Researcher: How can a nanobody grip a helical surface where leucines, a methionine and a phenylalanine lie among polar and charged residues? It has to cover the oily groups without leaving polar ones buried and unpaired.

The target is an Hpt domain-containing protein from an unclassified Methylobacterium: MPDRPSSEEVSLQAVEDHPIYDSDTLAELEVMFGRSHLMDLLSRLKVEIGSRLNGSASDRATLGHDAHTLLSVSGSLGFTDLSRRCFEIERACLRGEDLAAPLHAARMAAAGAIRAITDLETQG

The starting nanobody is: QVQLQESGGGLVQAGGSLRLSCAASGSISSINARGWYRQAPGKEREFVAGILNGLATVYADSVKGRFTISRDNDTVYLQMNSLKPEDTAVYYCAALQLSRGGGPDPKAYWGQGTQVTVSS

Computed backbone of the complex, before any changes:
């Protein structure tokens, strides 16, 4: 197979509306707070993901509370996919619904968010 | 449309305190971030403190430990303690409004400013 991945990879990477984060939101936060403070906020989001979502099994009440916190922090930083998945966990917790699918989706979104933040930290 | 109104500025002795308020009205449901900036005569406007939805706070190094930003409903406050003459400036509150769903460019709104003067 010819090396098409570099062309398609560049095209995908050039899309500023990547579903993991909203680049317009991050650009405006950088203007408002400065790059150094924005990077600190992104680093704090990685810590929050680790402590609230990727830890050991949690009871339903604790998980619901942690999901609500992550929903708010990630949404404020433009990580709309992770925020949405955290909303789904919180809703499932409140309604007594099965958690397996919402947790899996949130952990996938979280892995993507951590990777994106790490990349943003190294760009400059 | 978002309107911001600052209040609480004034004259204070060095070492004193002031509390600034910024009331927001209008189409405020999509405000993502609120903050304070200041501008001294002959200088560029500089960031002082900010607060995001989700209650994360950010401070300029020059004010850390002395200033506290907080929010109560539609009003954002800046508590300024241990004031120094170099804190003398016009203080502006700001709000960043994002379009829902990644639409048009975000908008920044500014208040008219409130004078803070710190005398020796």
């Amino acid at each position: 197979m010819p090396d098409r991945p570099s062309s398609e990879e560049v095209s995908l990477q050039a899309v500023e509306d990547h579903p993991i984060y909203d680049s317009d939101t991050l650009a405006e936060l950088e203007v408002m707070f400065g790059r150094s403070h924005l990077m600190d906020l992104l680093s704090r989001l990685k810590v929050e993901i680790g402590s609230r979502l990727n830890g050991s099994a949690s009871d339903r009440a604790t998980l619901g509370h942690d999901a609500h916190t992550l929903l708010s922090v990630s949404g404020s930083l433009g990580f709309t996919d992770l925020s949405r998945r955290c909303f789904e966990i919180e809703r499932a917790c409140l309604r007594g619904e099965d958690l397996a699918a919402p947790l899996h989706a949130a952990r996938m979104a979280a892995a993507g968010a951590i990777r994106a933040i790490t990349d943003l930290e190294t760009q400059g | 449309q978002v309107q911001l109104q600052e209040s609480g500025g004034g004259l204070v002795q060095a070492g004193g305190s002031l509390r600034l308020s910024c009331a927001a009205s209008g189409s405020i449901s999509s405000i993502n971030a609120r903050g304070w900036y200041r501008q001294a005569p002959g200088k560029e406007r500089e960031f002082v403190a900010g607060i995001l939805n989700g209650l994360a706070t950010v401070y300029a190094d020059s004010v850390k430990g002395r200033f506290t930003i907080s929010r109560d409903n539609d009003t954002v406050y800046l508590q300024m303690n241990s004031l120094k003459p170099e804190d003398t400036a016009v203080y502006y509150c700001a709000a960043l409004q994002l379009s829902r769903g990644g639409g048009p460019d975000p908008k920044a709104y500014w208040g008219q400013g409130t004078q803070v003067t710190v005398s020796s």

Modeller: Every structure and binding effect here is computed rather than measured. Numbering is sequential along each chain, with no antibody scheme. Each round modifies the current lead, the best design so far.

Researcher: Is A56L/L98V favourable for binding?

Modeller: Yes, it is predicted to be favourable, and becomes the current lead. In CDR2, Ala56 only grazes target Leu41 and Arg44, whereas the longer leucine rests against both. In CDR3, Val98 gives up leucine's contact with target Thr25. The added nonpolar packing plausibly outweighs that loss.

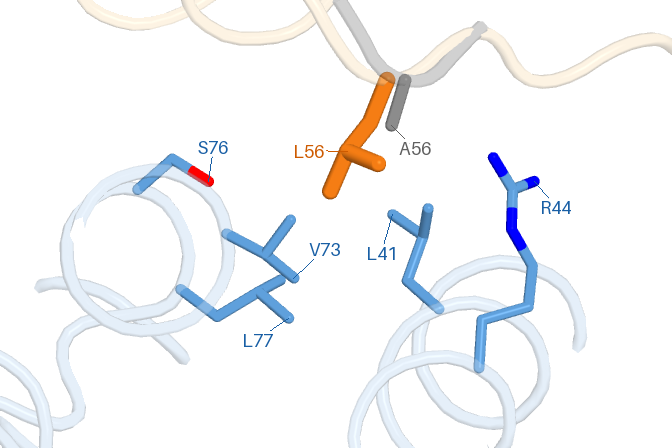
A56L, with the old side chain gray, the new one orange, and target Leu41, Arg44, Val73, Ser76 and Leu77 blue. The close-ups each come from a single predicted structure, whose polar contacts are dashed; some don't hold up in repeat predictions, and the text doesn't count them.

Researcher: Would you expect N53S/G54S to loosen the hold?

Modeller: No, the modelled hold tightens greatly, and both substitutions stay. Asn53 lies against target Ser76, while Ser53 just brushes target Val73. Neither residue at binder position 54 makes steady contact. The backbone of binder Leu55 gains a hydrogen bond to target Arg44, so the serines may help by reshaping CDR2.

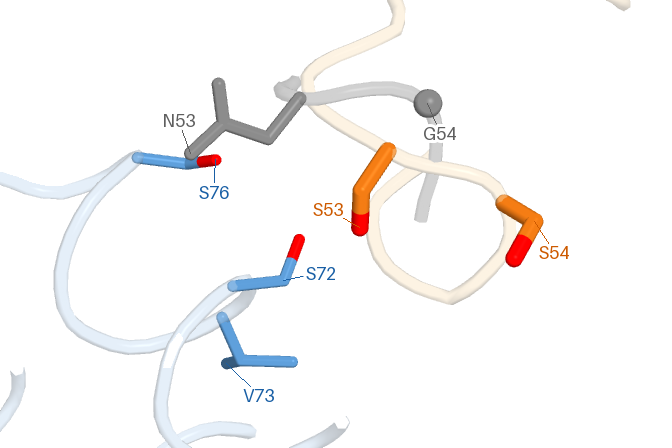
N53S/G54S near target Ser72, Val73 and Ser76, with the old binder laid onto the new pose.

Researcher: True or false: G50Y/Y59T would outperform the current lead.

Modeller: False, it is predicted to underperform badly. In CDR2, Gly50 skims target Phe33, whereas Tyr50 meets target Leu41, and Thr59 loses a faint contact with target His37. The binder shifts, losing hydrogen bonds to target Ser76 and Arg44, perhaps because the new ring lacks room.

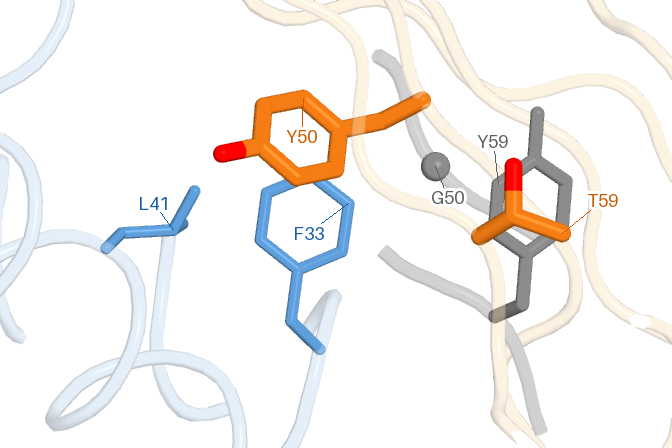
G50Y/Y59T with target Phe33 and Leu41.

Researcher: Is I28T/L55M going to bind worse?

Modeller: No, better by prediction, and it becomes the current lead. CDR1 position 28 has no steady contact either way. Met55 loses leucine's packing against target Val73 and the backbone bond to target Arg44. However, binder Leu52 now meets target Leu41, and binder Ser54 meets target Ser72 and Val73, suggesting a better-seated loop.

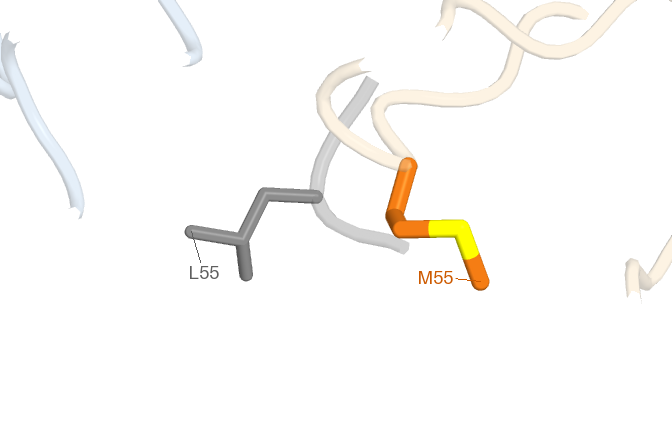
L55M, with the old binder laid onto the new pose and no target residue close enough to draw.

Researcher: Does A33R/L56I strengthen or weaken the complex?

Modeller: It greatly weakens the modelled complex. In CDR1, Ala33 sits against target Met32, while arginine reaches target Leu29 and bonds to the target's Ser76 backbone. The pose moves, and binder Asn32 loses its own bond there, possibly displaced by arginine. Ile56 also trades target Arg44 for Val73.

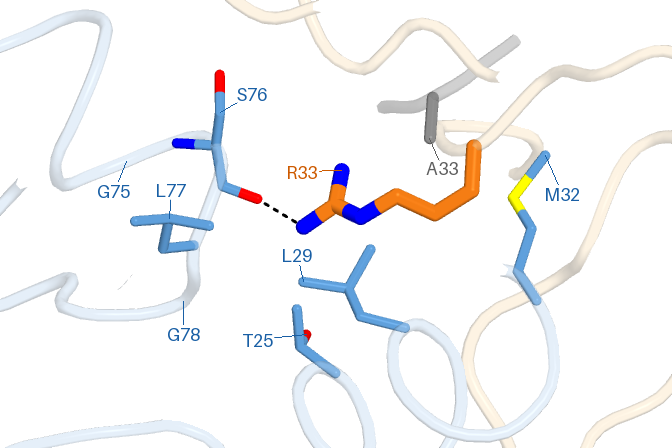
A33R with target residues including Leu29, Met32 and Ser76.

Researcher: Could I51K/L52E boost affinity?

Modeller: No, predicted binding falls sharply. In CDR2, Ile51 only grazes target Phe33, but Leu52 nestles among target Phe33, Leu41, Ser76 and Leu77. The variant has no reliable pose, so its contacts are unknown, though burying a carboxylate in that oily patch would probably be costly.

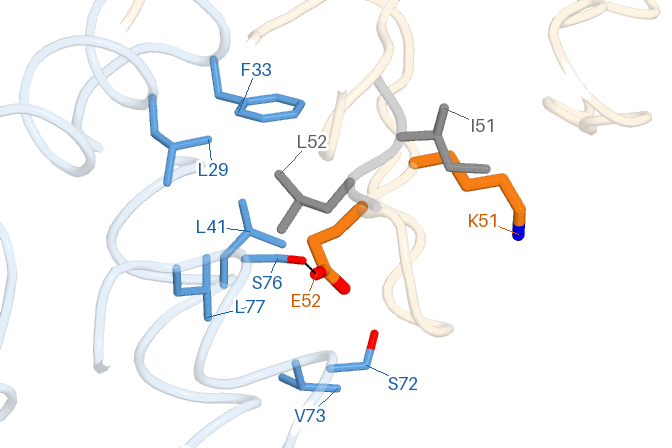
I51K/L52E with target residues including Phe33, Leu41, Ser76 and Leu77.

Researcher: Is V98Y/P106F a favourable change?

Modeller: It is predicted to be neutral, so the current lead stays. In CDR3, Tyr98 loses valine's faint contact with target Thr25. Phe106 lies against target Thr25 and Glu28, where proline meets Asp24 and Glu28. The rings seem to add little at this polar edge.

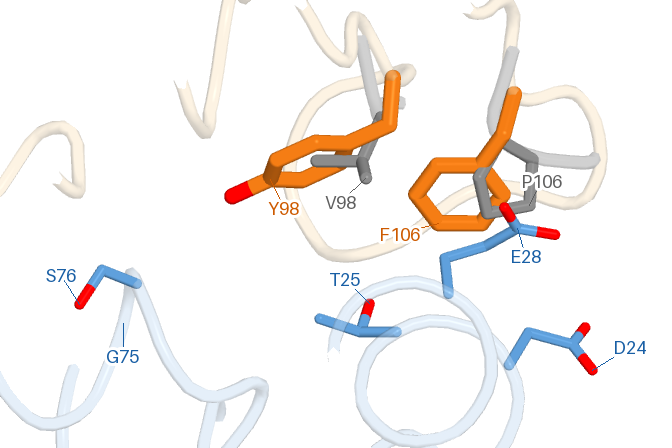
V98Y/P106F with target residues including Asp24, Thr25 and Glu28.

Researcher: Would Y59H/G102K loosen the hold?

Modeller: Yes, the computed hold loosens. Binder Tyr59 hydrogen-bonds through its backbone to target His37, which His59 scarcely reaches, so the tyrosine may help position that backbone. CDR3 position 102 makes no steady contact before or after.

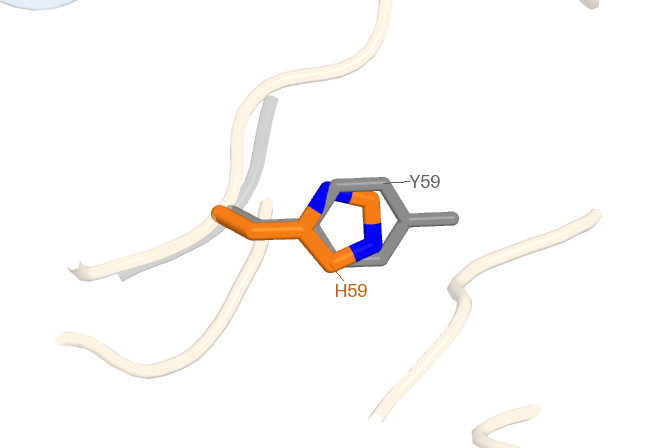
Y59H, with no target residue close enough to draw.

Researcher: True or false: G50D/S54A would beat the current lead.

Modeller: False, it is predicted to fall far behind, and cannot be placed with confidence. Binder Ser54 sits against target Ser72 and Val73 and hydrogen-bonds to target Ser76. Alanine removes its hydroxyl, while Asp50 adds bulk and charge where glycine skims target Phe33. Either could be responsible.

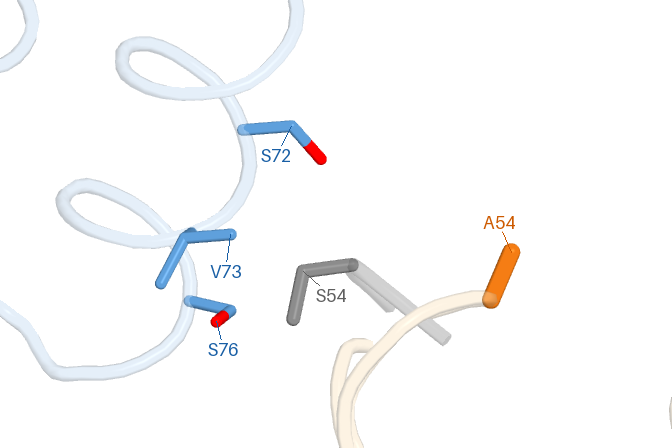
S54A near target Ser72, Val73 and Ser76, with the variant laid onto the earlier design's pose.

Researcher: Is N32Y/A33V going to bind worse?

Modeller: Yes, worse in the prediction. Binder Tyr32 bonds to target Glu28 and lies against Glu28 and Leu29, but forfeits asparagine's bond to the target's Ser76 backbone. Val33 keeps target Met32 and adds Phe33. The new contacts apparently fail to repay the losses.

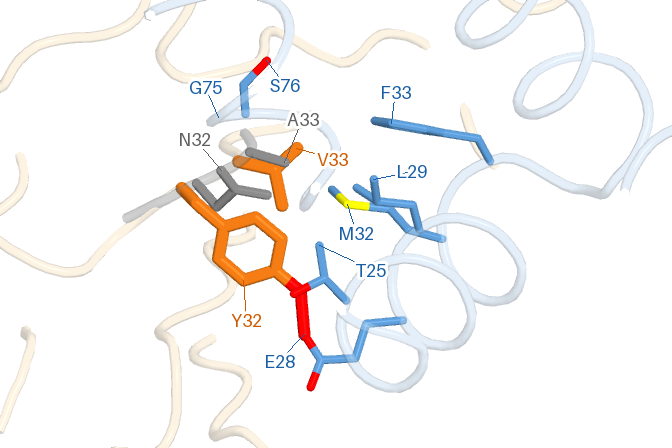
N32Y/A33V with target residues including Glu28, Leu29, Met32, Phe33 and Ser76.

Researcher: Does A33I/L96Y strengthen or weaken the complex?

Modeller: It is expected to weaken it severely. Binder Ile33 meets target Phe33 instead of Met32, while in CDR3, Tyr96 meets target Met32 instead of Glu28 and Leu29. Binder Asn32 loses its bond to target Ser76, suggesting that the added bulk disturbs the fit.

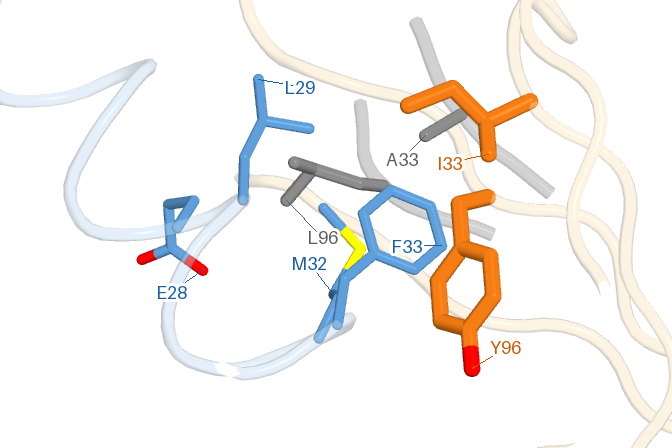
A33I/L96Y with target Glu28, Leu29, Met32 and Phe33.

Researcher: Could Y59T/P106R boost binding?

Modeller: No, it reduces predicted binding. Thr59 loses the backbone bond to target His37. Arginine might seem suited to target Asp24 and Glu28, but Arg106 makes no steady contact, so proline's packing there goes with no salt bridge in return.

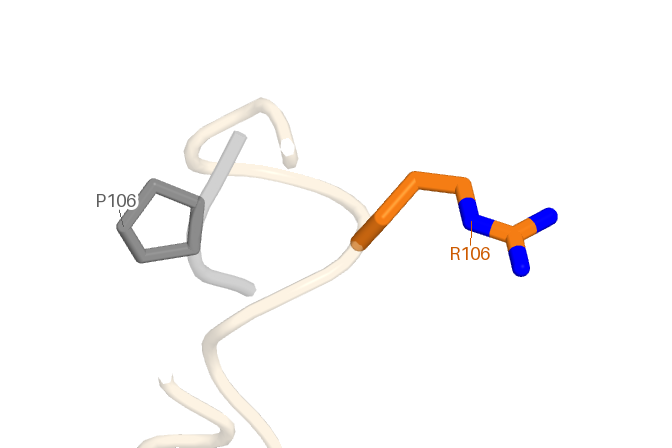
P106R, with the old binder laid onto the new pose and no target residue near enough to show.

Researcher: Would you call S54D/L56G favourable?

Modeller: No, it is predicted to be highly unfavourable. Asp54 only brushes target Ser72, losing serine's packing and hydrogen bond. Gly56 has no side chain to replace leucine against target Leu41 and Arg44. New contacts from binder Ser53 and Met55 apparently cannot compensate.

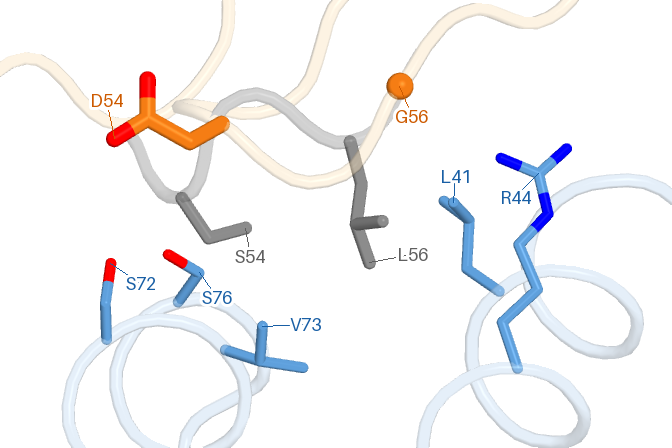
S54D/L56G with target Leu41, Arg44, Ser72, Val73 and Ser76.

Researcher: Would you expect S53Q/V58I to loosen the hold?

Modeller: Yes, the modelled hold loosens greatly. In CDR2, Gln53 loses serine's light contacts with target Ser72 and Ser76. Ile58 keeps target His37 and Leu41 but loses Phe33. These modest changes do not fully explain so large a drop.

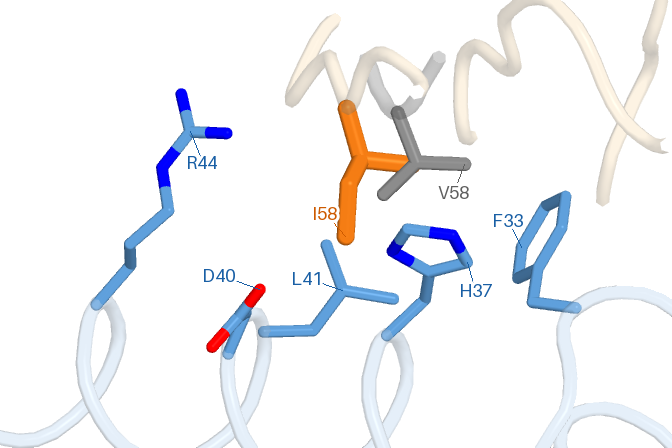
V58I with target residues including Phe33, His37 and Leu41.

Researcher: True or false: G50L/Y59M would outperform the current lead.

Modeller: False, its computed binding is far poorer. Leu50 presses against target Phe33, which glycine only skims, and Met59 loses the bond to target His37. The binder shifts, its Ala33 and Tyr37 losing their packing against target Met32. Bulk at position 50 may prop the surfaces apart.

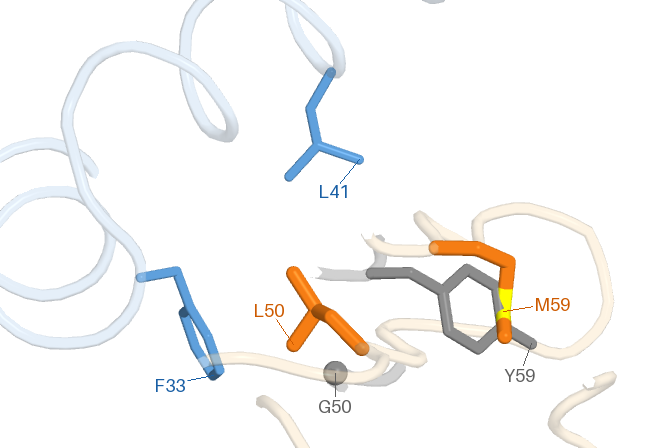
G50L/Y59M with target Phe33 and Leu41.

Researcher: Is L56I/L96I going to bind worse?

Modeller: Yes, it is predicted to bind worse. Ile56 meets target Val73 instead of Leu41 and Arg44. Ile96 keeps target Glu28 and Leu29 and adds Met32, which binder Ala33 loses. Both remain nonpolar and equal in size to leucine, so branching probably matters.

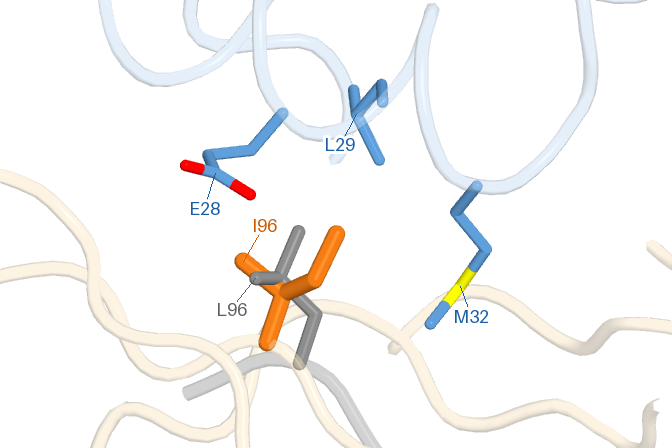
L96I with target Glu28, Leu29 and Met32.

Researcher: Does N32Q/S54L strengthen or weaken the complex?

Modeller: It weakens the predicted complex. Gln32 preserves the bond to the target's Ser76 backbone, though its packing moves to target Thr25. Leu54 loses all of serine's contacts, suggesting that this spot suits a small hydroxyl-bearing residue.

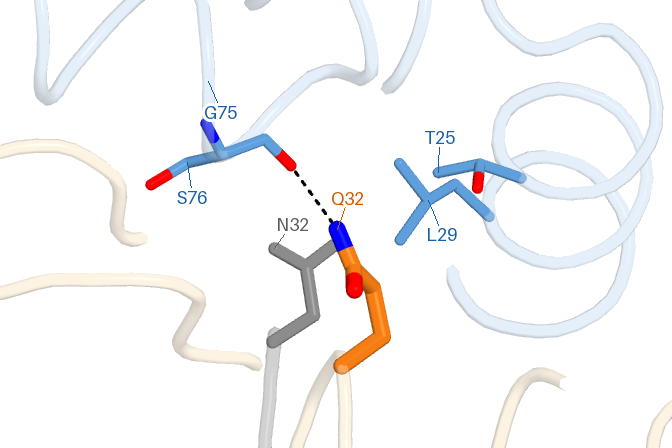
N32Q with target Thr25, Leu29, Gly75 and Ser76.

Researcher: Could R34K/D105L boost affinity?

Modeller: No, expected binding drops. In CDR1, Lys34 grazes target Met32 and Phe33 just as arginine does. In CDR3, Leu105 removes a negative charge near target Asp24 but makes no steady contact. CDR2 loses contacts with target Leu41, Arg44 and Val73 while gaining others, leaving the cause unclear.

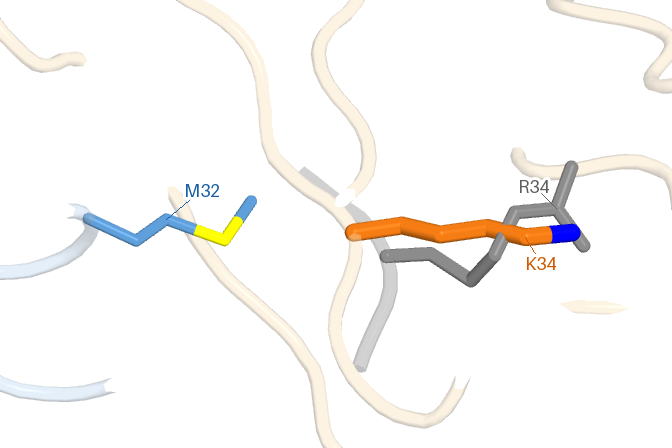
R34K with target Met32.

Researcher: Which design comes out best overall?

Modeller: The one carrying I28T/N53S/G54S/L55M/A56L/L98V, which has a confidently modelled interface and is predicted to bind far better than the start.

Its sequence is: QVQLQESGGGLVQAGGSLRLSCAASGSTSSINARGWYRQAPGKEREFVAGILSSMLTVYADSVKGRFTISRDNDTVYLQMNSLKPEDTAVYYCAALQVSRGGGPDPKAYWGQGTQVTVSS

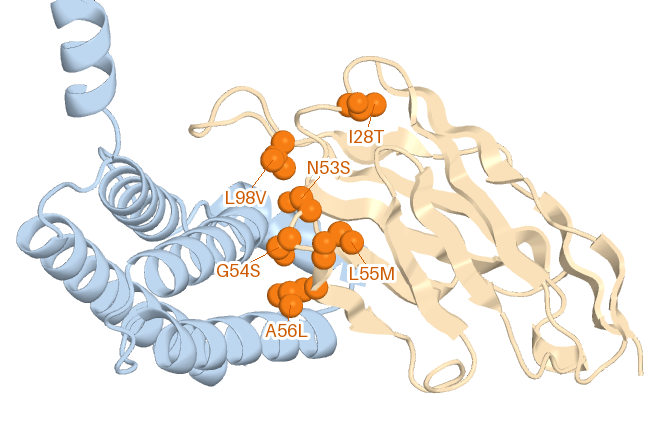
The whole final complex, with the target pale blue, the binder pale orange, and side chains that differ from the start as orange spheres.

Researcher: What does this target want from a binder?

Modeller: The predictions favour a nonpolar CDR2 face, with Leu52, Leu56 and Val58 together covering target Phe33, Leu41, Arg44 and Leu77. The binder's Leu96 and Pro106 lie along the helix bearing target Glu28, while its framework Tyr37 and Phe47, never varied, meet target Met32 and Phe33.

Around that core, they favour compact, neutral hydrogen-bonding residues, binder Asn32 and Ser54, facing target Ser76. They also favour tyrosine at binder position 59, whose backbone bonds to target His37.

Because substitutions come in pairs, individual preferences remain inferences. Still, the predictions argue against enlarging binder Gly50 or Ala33, putting acids at binder positions 50, 52 or 54, and treating isoleucine as interchangeable with leucine or valine.